Substitutions in a minibinder against a Hyphomicrobiales tail assembly chaperone

Target, the tail assembly chaperone: MTRPDENKSESERDQSAPVETGVVAKLKAHRDANQGTARFTLPETGVVVVYPKFRRHGDWTRSLRLAKNKIGKAQILYLCKIATFDGEKLTEADFNTYIPMNDANELLGEVFGGDDDLDEDDEGNGKKTTA

Starting binder: SDEELEKEVDKILDELSEEEFDEVTEFSDNLYDEWREESEGLSKEEKKEKLLELMEEKLGEDYEKYKKYAKIFIMFMLDDEVKEKFLERLRRLN

Co-folded model of the target and the binder:
Amino acid sequence: MTRPDENKSESERDQSAPVETGVVAKLKAHRDANQGTARFTLPETGVVVVYPKFRRHGDWTRSLRLAKNKIGKAQILYLCKIATFDGEKLTEADFNTYIPMNDANELLGEVFGGDDDLDEDDEGNGKKTTA
Amino acid sequence: SDEELEKEVDKILDELSEEEFDEVTEFSDNLYDEWREESEGLSKEEKKEKLLELMEEKLGEDYEKYKKYAKIFIMFMLDDEVKEKFLERLRRLN
């Protein structure tokens, strides 16, 4: 059912309360289209970590501020904020005390994203550029 | 709402001194230790209620100081249900 009344449509938009247009509308549409979570099973403990696909920069910057710009601490605070561990929340103290070092390293690589960091752990260095 | 809490926490973080950043960590560690100990053996829902009780207990010791630290803690550590219940209790105290 189509109305060919383009003048009324333009007038109605002009008279309506302002709607978001431009870059913010585009960014909101992207965020809305990228809802959902990712899963990562910790290899040593088997704990299933669930975290959002769309990750707000503000969550990272708040974590960094709370950590007084210490990147390692900020990463742990950020992980604890955005993720669940077998459906539960962990504190930074929980993470630092009970997550084995290898599981922590694997999770950090998964979330913060350097495949390069994981590959630099060995002599191969052959992930994308064979040495 | 989450958006209102985030704005409040941003303002708090802008205003914290270096000493207060360290005190937030101490507050969180102490609250966590008490909560683990007092909630041992409780169900998941009972653990949530215990946490709310402990947070209110801390507020009773120094409301203005610990209100700030508790808001940071719940933004970072709690699911939406516990955050909402705590914020409702804070509103009643004001």
């Amino acid at each position: 059912m189509t109305r060919p009344d383009e003048n009324k449509s333009e007038s109605e938009r002009d008279q309506s309360a302002p709607v978001e247009t431009g870059v913010v509308a585009k960014l909101k549409a992207h965020r809305d289209a990228n809802q959902g979570t990712a899963r990562f099973t910790l290899p040593e403990t088997g704990v299933v970590v669930v975290y959002p696909k769309f990750r707000r920069h503000g969550d990272w910057t708040r974590s960094l501020r709370l950590a007084k710009n210490k990147i390692g601490k900020a990463q742990i605070l950020y992980l604890c904020k955005i993720a669940t561990f077998d459906g539960e929340k962990l504190t930074e103290a929980d993470f630092n005390t009970y997550i084995p070092m290898n599981d922590a390293n694997e999770l950090l690589g998964e979330v913060f994203g350097g495949d390069d960091d994981l590959d630099e752990d060995d002599e191969g260095n052959g992930k994308k550029t064979t040495a | 709402s989450d958006e209102e809490l985030e704005k409040e926490v941003d303002k708090i973080l802008d205003e914290l001194s270096e000493e207060e950043f360290d005190e937030v960590t101490e507050f969180s560690d102490n609250l966590y230790d008490e909560w683990r100990e007092e909630s041992e053996g409780l169900s998941k829902e009972e653990k949530k209620e215990k946490l709310l009780e402990l947070m209110e207990e801390k507020l009773g010791e120094d409301y203005e100081k610990y209100k700030k630290y508790a808001k940071i803690f719940i933004m970072f550590m709690l699911d939406d249900e516990v955050k909402e219940k705590f914020l409702e209790r804070l509103r009643r105290l004001n």

All structures and binding effects described here are computed predictions, not measurements.

1. Q: Is the interaction with the target likely to be reinforced by E6Y + F76E in the binder? A: No, it is likely undermined, so the starting binder remains the parent sequence, the best design so far. Binder E6, in helix 1, forms salt bridges with target R56 and R62, while binder F76, in helix 4, rests against target R62, S63, L66 and K81. The variant cannot be placed reliably. Losing the charge pairs or putting an acid in an aromatic ring's place could each be responsible.

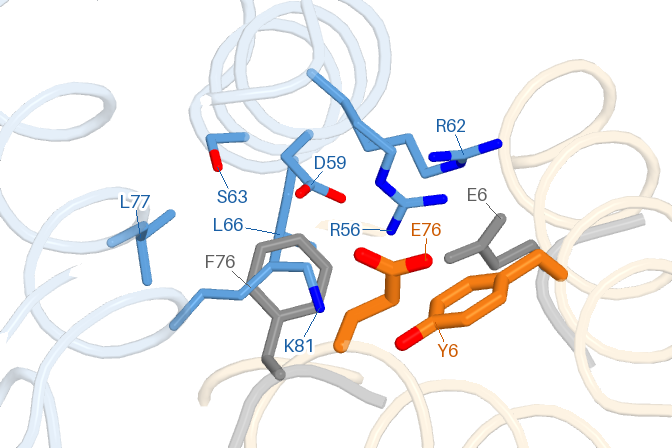
E6Y + F76E laid onto the parent's pose near target R56, R62, L66 and K81, with old side chains gray, new ones orange and target residues blue. Dashes in these pictures mark polar contacts in a single prediction; the text counts only contacts that most of the models share.

2. Q: Evaluate the effect of D2E + D14E on the binder's affinity. A: No discernible effect is predicted, and the parent sequence stays. Both helix 1 acids grow by one carbon. Binder E2 now grazes target R56, while position 14 trades its salt bridge with target R65 for a glancing contact, which suggests that this bridge is dispensable here.

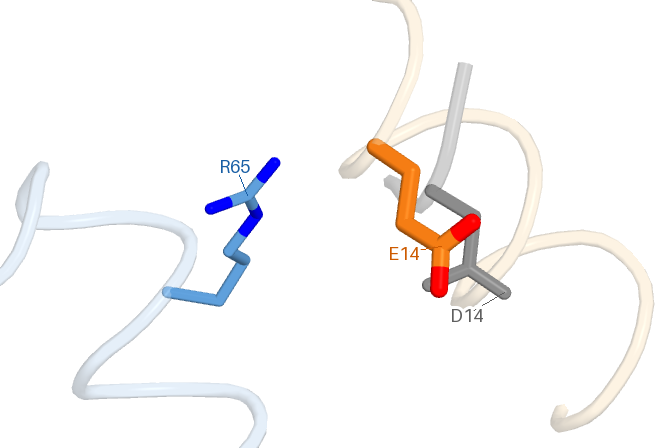
D14E beside target R65.

3. Q: Should the L13V variant be considered a downgrade from the parent sequence? A: Yes, it is a predicted downgrade and is set aside. Binder L13, in helix 1, leans on target R65, and with valine no dependable binding arrangement emerges. The shorter, beta-branched side chain may reach the arginine's hydrocarbon stem less well, or may suit the helix less.

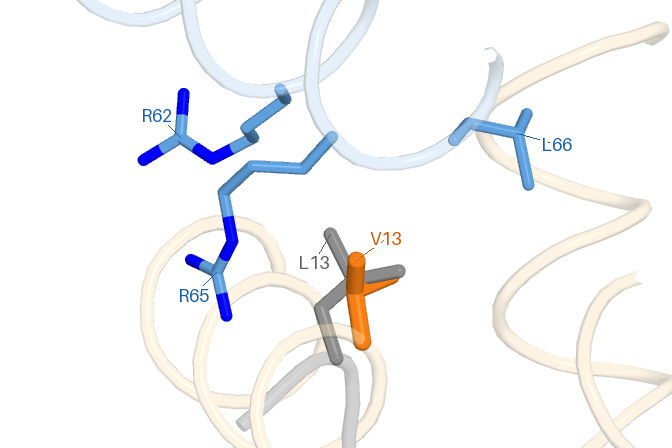
L13V laid onto the parent's pose near target R62, R65 and L66.

4. Q: Should E6N go into the affinity-maturation round? A: No; it is predicted to undermine binding. Asparagine is polar but neutral, so it cannot reproduce the salt bridges from binder E6 to target R56 and R62, and the binder's placement becomes uncertain. An acid seems worth having here even with the like-charged target D59 nearby.

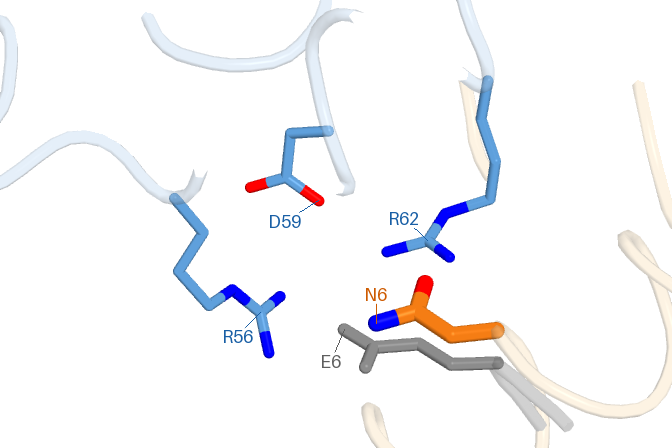
E6N with target R56, D59 and R62.

5. Q: Is binding to the target preserved in the M75D + F76Y variant? A: Predicted binding is preserved and improved, and this becomes the parent sequence. In helix 4, binder position 75 gives up methionine's contact with target R62, keeps its backbone hydrogen bond to target K81 and adds a salt bridge to that lysine. Binder Y76 hydrogen-bonds to the side chain and backbone of target S63, and its ring lies against target S63, L66, L77 and K81. Elsewhere, binder Y32 gains a hydrogen bond to the backbone of target K89. Both substitutions add plausible polar pairings, and this comparison cannot divide the credit.

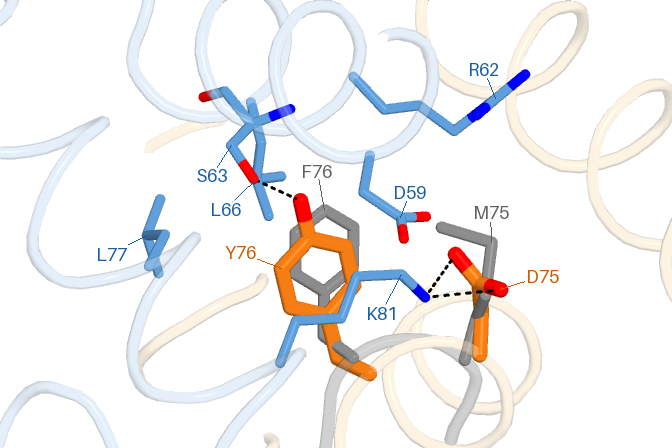
M75D + F76Y among target R62, S63, L66, L77 and K81.

6. Q: Does the E6W variant still hold onto the target as well as before? A: No, it is expected to hold on far less well, and is dropped. The modelled complex has no trustworthy arrangement. Tryptophan removes the charge that pairs with target R56 and R62, and its bulk may add crowding.

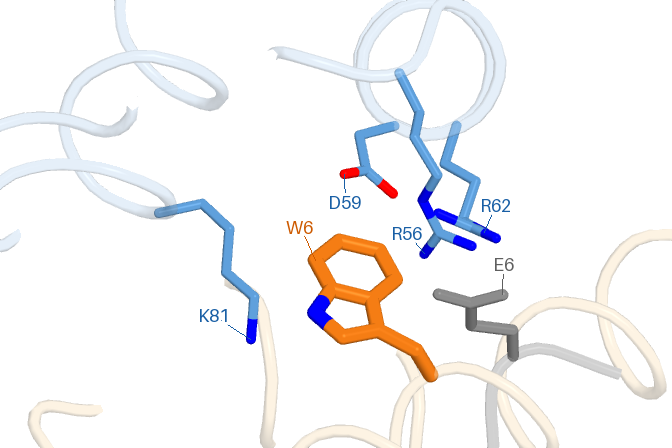
E6W near target R56, D59 and R62.

7. Q: Is the interaction likely to be reinforced by D29N + Y32M? A: Yes, it is likely reinforced, and both join the parent sequence. In helix 2, binder position 29 touches target A93 before and after. Binder M32 stays against target T91 but lacks tyrosine's contacts with target K89, including the backbone hydrogen bond. These contacts do not explain the gain. Removing an acid near target E92 and D94 might ease repulsion, but neither substitution is tested alone.

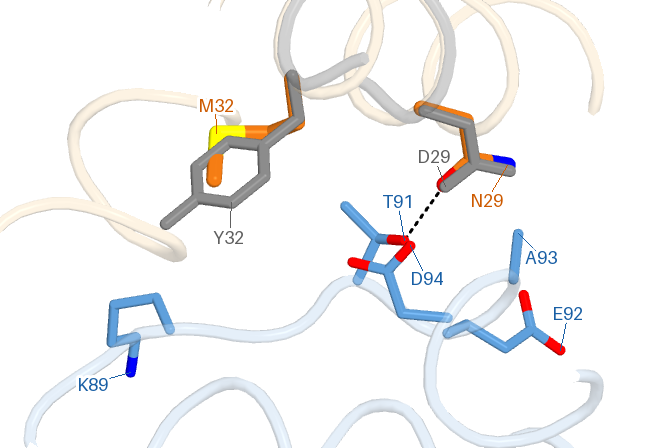
D29N + Y32M beside target K89, T91, E92, A93 and D94.

8. Q: Evaluate the effect of Y76F on affinity for the target. A: Computed affinity shows no discernible change, so Y76 stays. Phenylalanine loses the hydrogen bonds to target S63 and touches target R62 in place of L77, but still sits against S63, L66 and K81. The ring thus seems to matter more than the hydroxyl. This hints that M75D contributed the gain in variant 5, although the background has since changed.

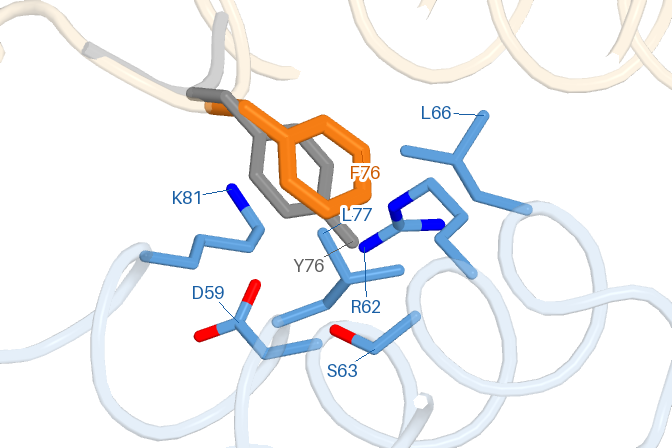
Y76F among target R62, S63, L66, L77 and K81.

9. Q: We would like to know whether N29W + R36Y is a downgrade from the parent sequence. A: Yes, a large downgrade is predicted, and the pair is discarded. In the parent's helix 2, N29 touches target A93, while R36 forms a salt bridge with target D94 and a hydrogen bond to the backbone of target K89. The variant docks differently, with binder W29 against target D59, R62, S63 and K81, and binder Y36 against target R56. The two aromatics together apparently fit the original arrangement poorly.

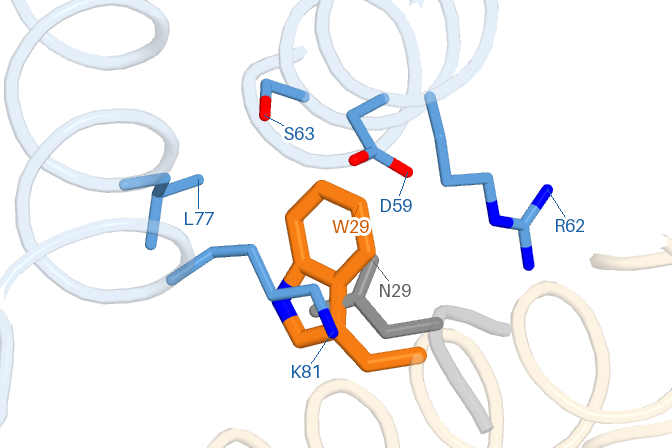
N29W near target D59, R62, S63 and K81, with the parent binder laid onto the new pose.

10. Q: Should F21K go into the affinity-maturation round? A: Yes; it is predicted to boost binding and enters the parent sequence. Binder K21, in helix 2, lies against target L66 and K68 as phenylalanine did, presumably through its hydrocarbon stem. Binder D22 gains a salt bridge with target K73, and binder V24 reaches target L66 as binder I72 leaves it. Binder E18 exchanges its salt bridge with target K68 for simple contact. The benefit may come from this resettling of the neighbours.

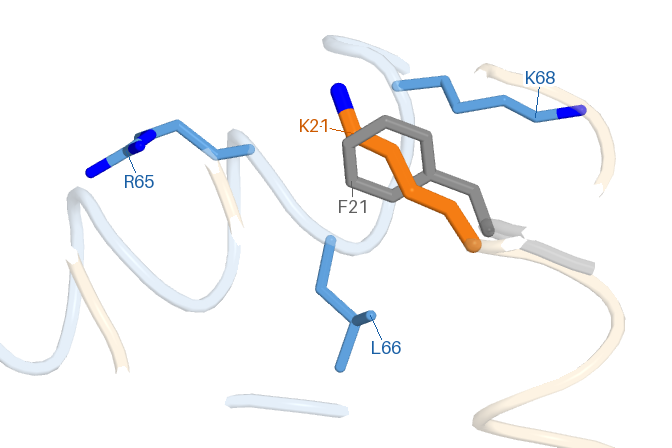
F21K beside target R65, L66 and K68.

11. Q: Is binding preserved in the L13I + D14E variant? A: No, predicted binding is reduced, and the parent sequence stands. Binder I13 keeps leucine's contacts with target R62, R65 and L66, but E14 loses the salt bridge to R65. Binder D10 loses its backbone hydrogen bond with R65 and binder V24 leaves L66, although binder K21 now touches R65. Since D14E is tolerated in variant 2 and L13V is harmful, beta-branching at position 13 is a reasonable but unproven suspect.

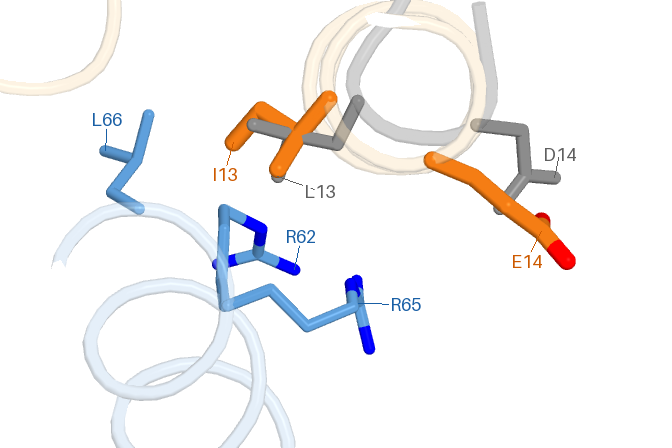
L13I + D14E with target R62, R65 and L66.

12. Q: Does the N29S + Y76K variant hold onto the target as well as before? A: No, its modelled hold is far weaker, and it is not kept. In the current parent, binder N29 hydrogen-bonds to target T91 and touches A93, while binder Y76 sits among target S63, L66, L77 and K81. The variant has no reliable placement. Lysine removes the ring and may repel target K81, and serine may be too short to reach T91.

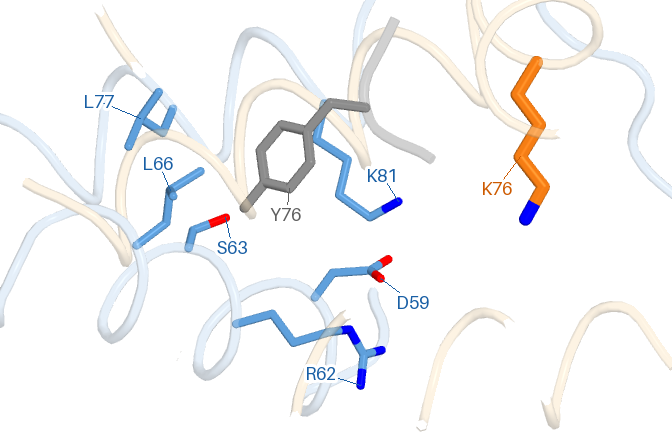
Y76K laid onto the parent's pose among target S63, L66, L77 and K81.

13. Q: Is the interaction likely to be reinforced by D75N + M77W? A: No, it is likely left as is, and so is the parent sequence. Binder N75 still touches target K81 but loses the salt bridge and backbone hydrogen bond. Binder M77, in helix 4, contacts target K89 and T91, whereas W77 meets target L77, C80 and T91 and hydrogen-bonds to the backbone of L90. Binder K21 leaves target L66. Gains and losses may cancel, or both may be small.

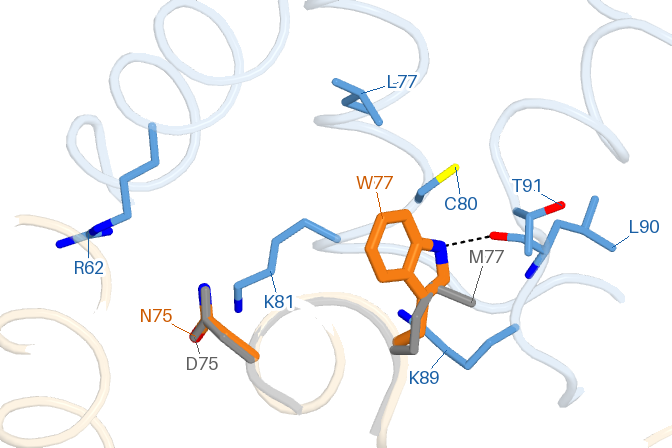
D75N + M77W near target L77, C80, K81, L90 and T91.

14. Q: Evaluate the effect of T25I on the binder's affinity. A: No discernible effect is predicted, so T25 stays. In helix 2, isoleucine keeps threonine's contact with target L66 and adds target L77. However, binder D22 loses its salt bridge with target K73 and binder V24 leaves L66, possibly offsetting the added hydrophobic contact.

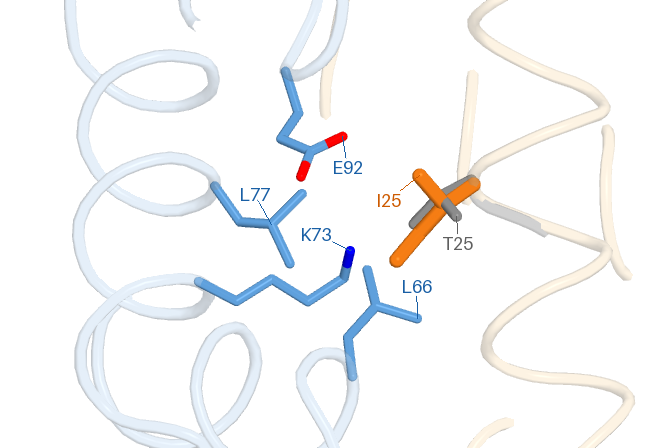
T25I beside target L66, K73 and L77.

15. Q: Should D10Y be considered a downgrade from the parent sequence? A: Yes, it is a severe predicted downgrade and is rejected. Binder D10, in helix 1, forms salt bridges with target R62 and R65 and a backbone hydrogen bond with R65. With tyrosine, the binder finds no convincing position, probably because a large neutral ring cannot replace a small acid between arginines.

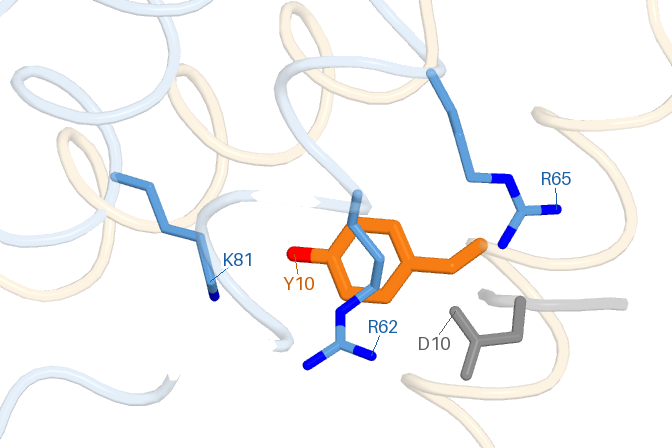
D10Y laid onto the parent's pose near target R62 and R65.

16. Q: Should K21Y + D80V go into the affinity-maturation round? A: No; the pair is predicted to undermine binding greatly. Binder Y21 still touches target L66 and K68, but several changes from variant 10 reverse: binder D22 loses its bridge to target K73, binder V24 leaves L66, and binder E18 regains its bridge to K68. Binder position 80, in helix 5, makes no lasting target contact in either form. The contacts do not explain so large a loss, and D80V may act indirectly.

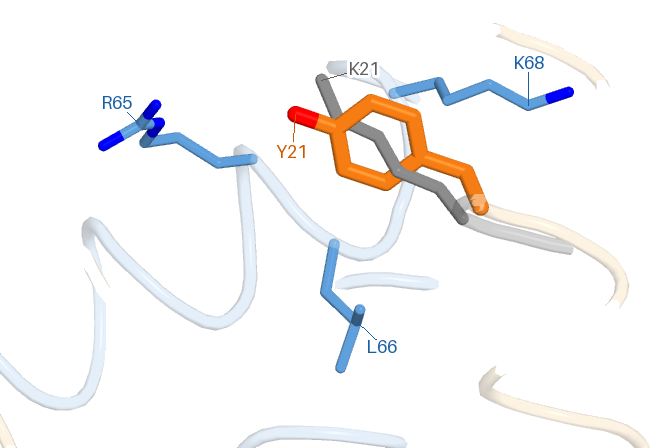
K21Y beside target R65, L66 and K68.

17. Q: Is binding preserved in the D75E + D79N variant? A: No, computed binding is reduced, and neither substitution is kept. Binder E75 retains the salt bridge and backbone hydrogen bond to target K81, but its longer side chain brings negative charge near target D59. Binder K21 also leaves target L66. Repulsion is a plausible cause, though binder loop position 79, without steady target contact before or after, cannot be excluded.

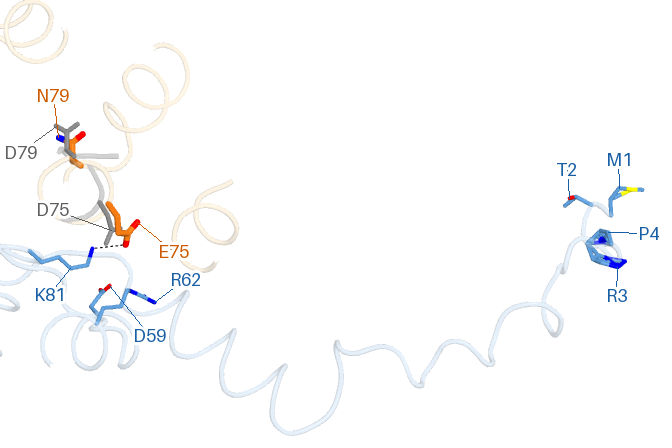
D75E + D79N with target D59, R62, K81 and M1 through P4.

18. Q: Does the M77E variant still hold onto the target as well as before? A: Yes, it is expected to hold about as well, and the parent sequence keeps M77. Glutamate stays against target T91 but loses contact with target K89, and binder K21 leaves target L66. Position 77 appears tolerant of quite different side chains.

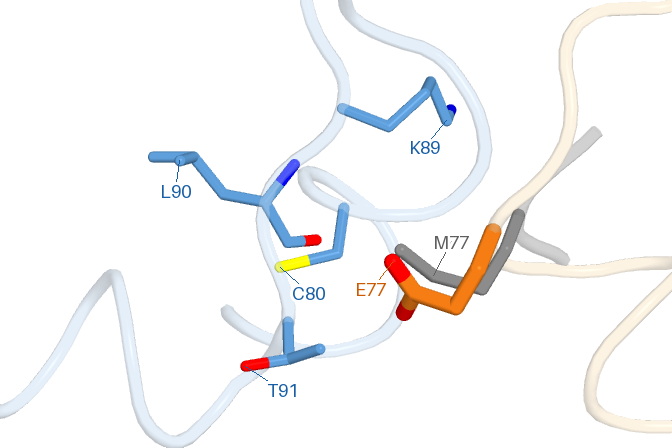
M77E near target C80, K89, L90 and T91.

19. Q: Is the interaction likely to be reinforced by E6R + D10F? A: No, it is likely undermined badly, and the pair is dropped. Both binder acids that pair with target R56, R62 and R65 are replaced, and no reliable complex results. Arginine at position 6 probably adds repulsion to the loss of the salt bridges.

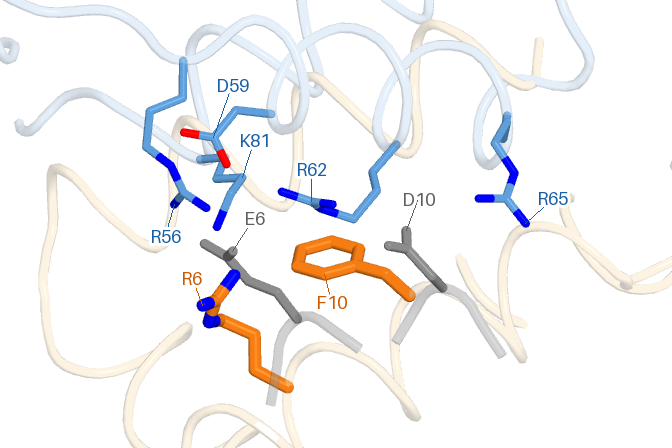
E6R + D10F laid onto the parent's pose near target R56, R62 and R65.

The best design overall is variant 10, which carries F21K + D29N + Y32M + M75D + F76Y. It has a confidently modelled interface and is predicted to bind far better than the starting binder.

Final binder: SDEELEKEVDKILDELSEEEKDEVTEFSNNLMDEWREESEGLSKEEKKEKLLELMEEKLGEDYEKYKKYAKIFIDYMLDDEVKEKFLERLRRLN

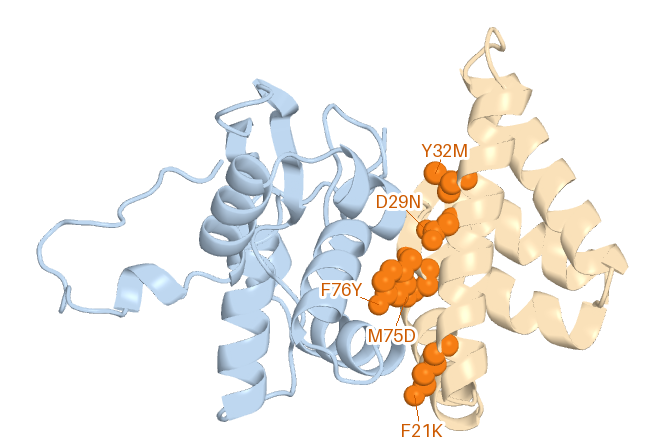
The whole final complex, with the target pale blue, the binder pale orange and the side chains that differ from the start as orange spheres.

Against this target, the predictions favor an acidic face on binder helix 1, above all E6 and D10, to meet target R56, R62 and R65, with leucine alongside at position 13. On helix 4, they favor an aromatic ring at position 76, either tyrosine or phenylalanine, against target S63, L66 and K81, and a short acid at 75 to pair with K81. On helix 2, they prefer lysine to phenylalanine at position 21, beside target L66 and K68, and favor N29 with M32 near target T91 and A93, while binder R36 pairs with target D94. Binder positions 25 and 77 allow some latitude.

The predictions disfavor removing the acid at binder position 6 or 10 and shortening L13 to valine. On the less certain evidence of paired substitutions, they also disfavor a charge at 76, a longer acid at 75, aromatics at 29 and 36 together, and tyrosine at 21 combined with valine at 80.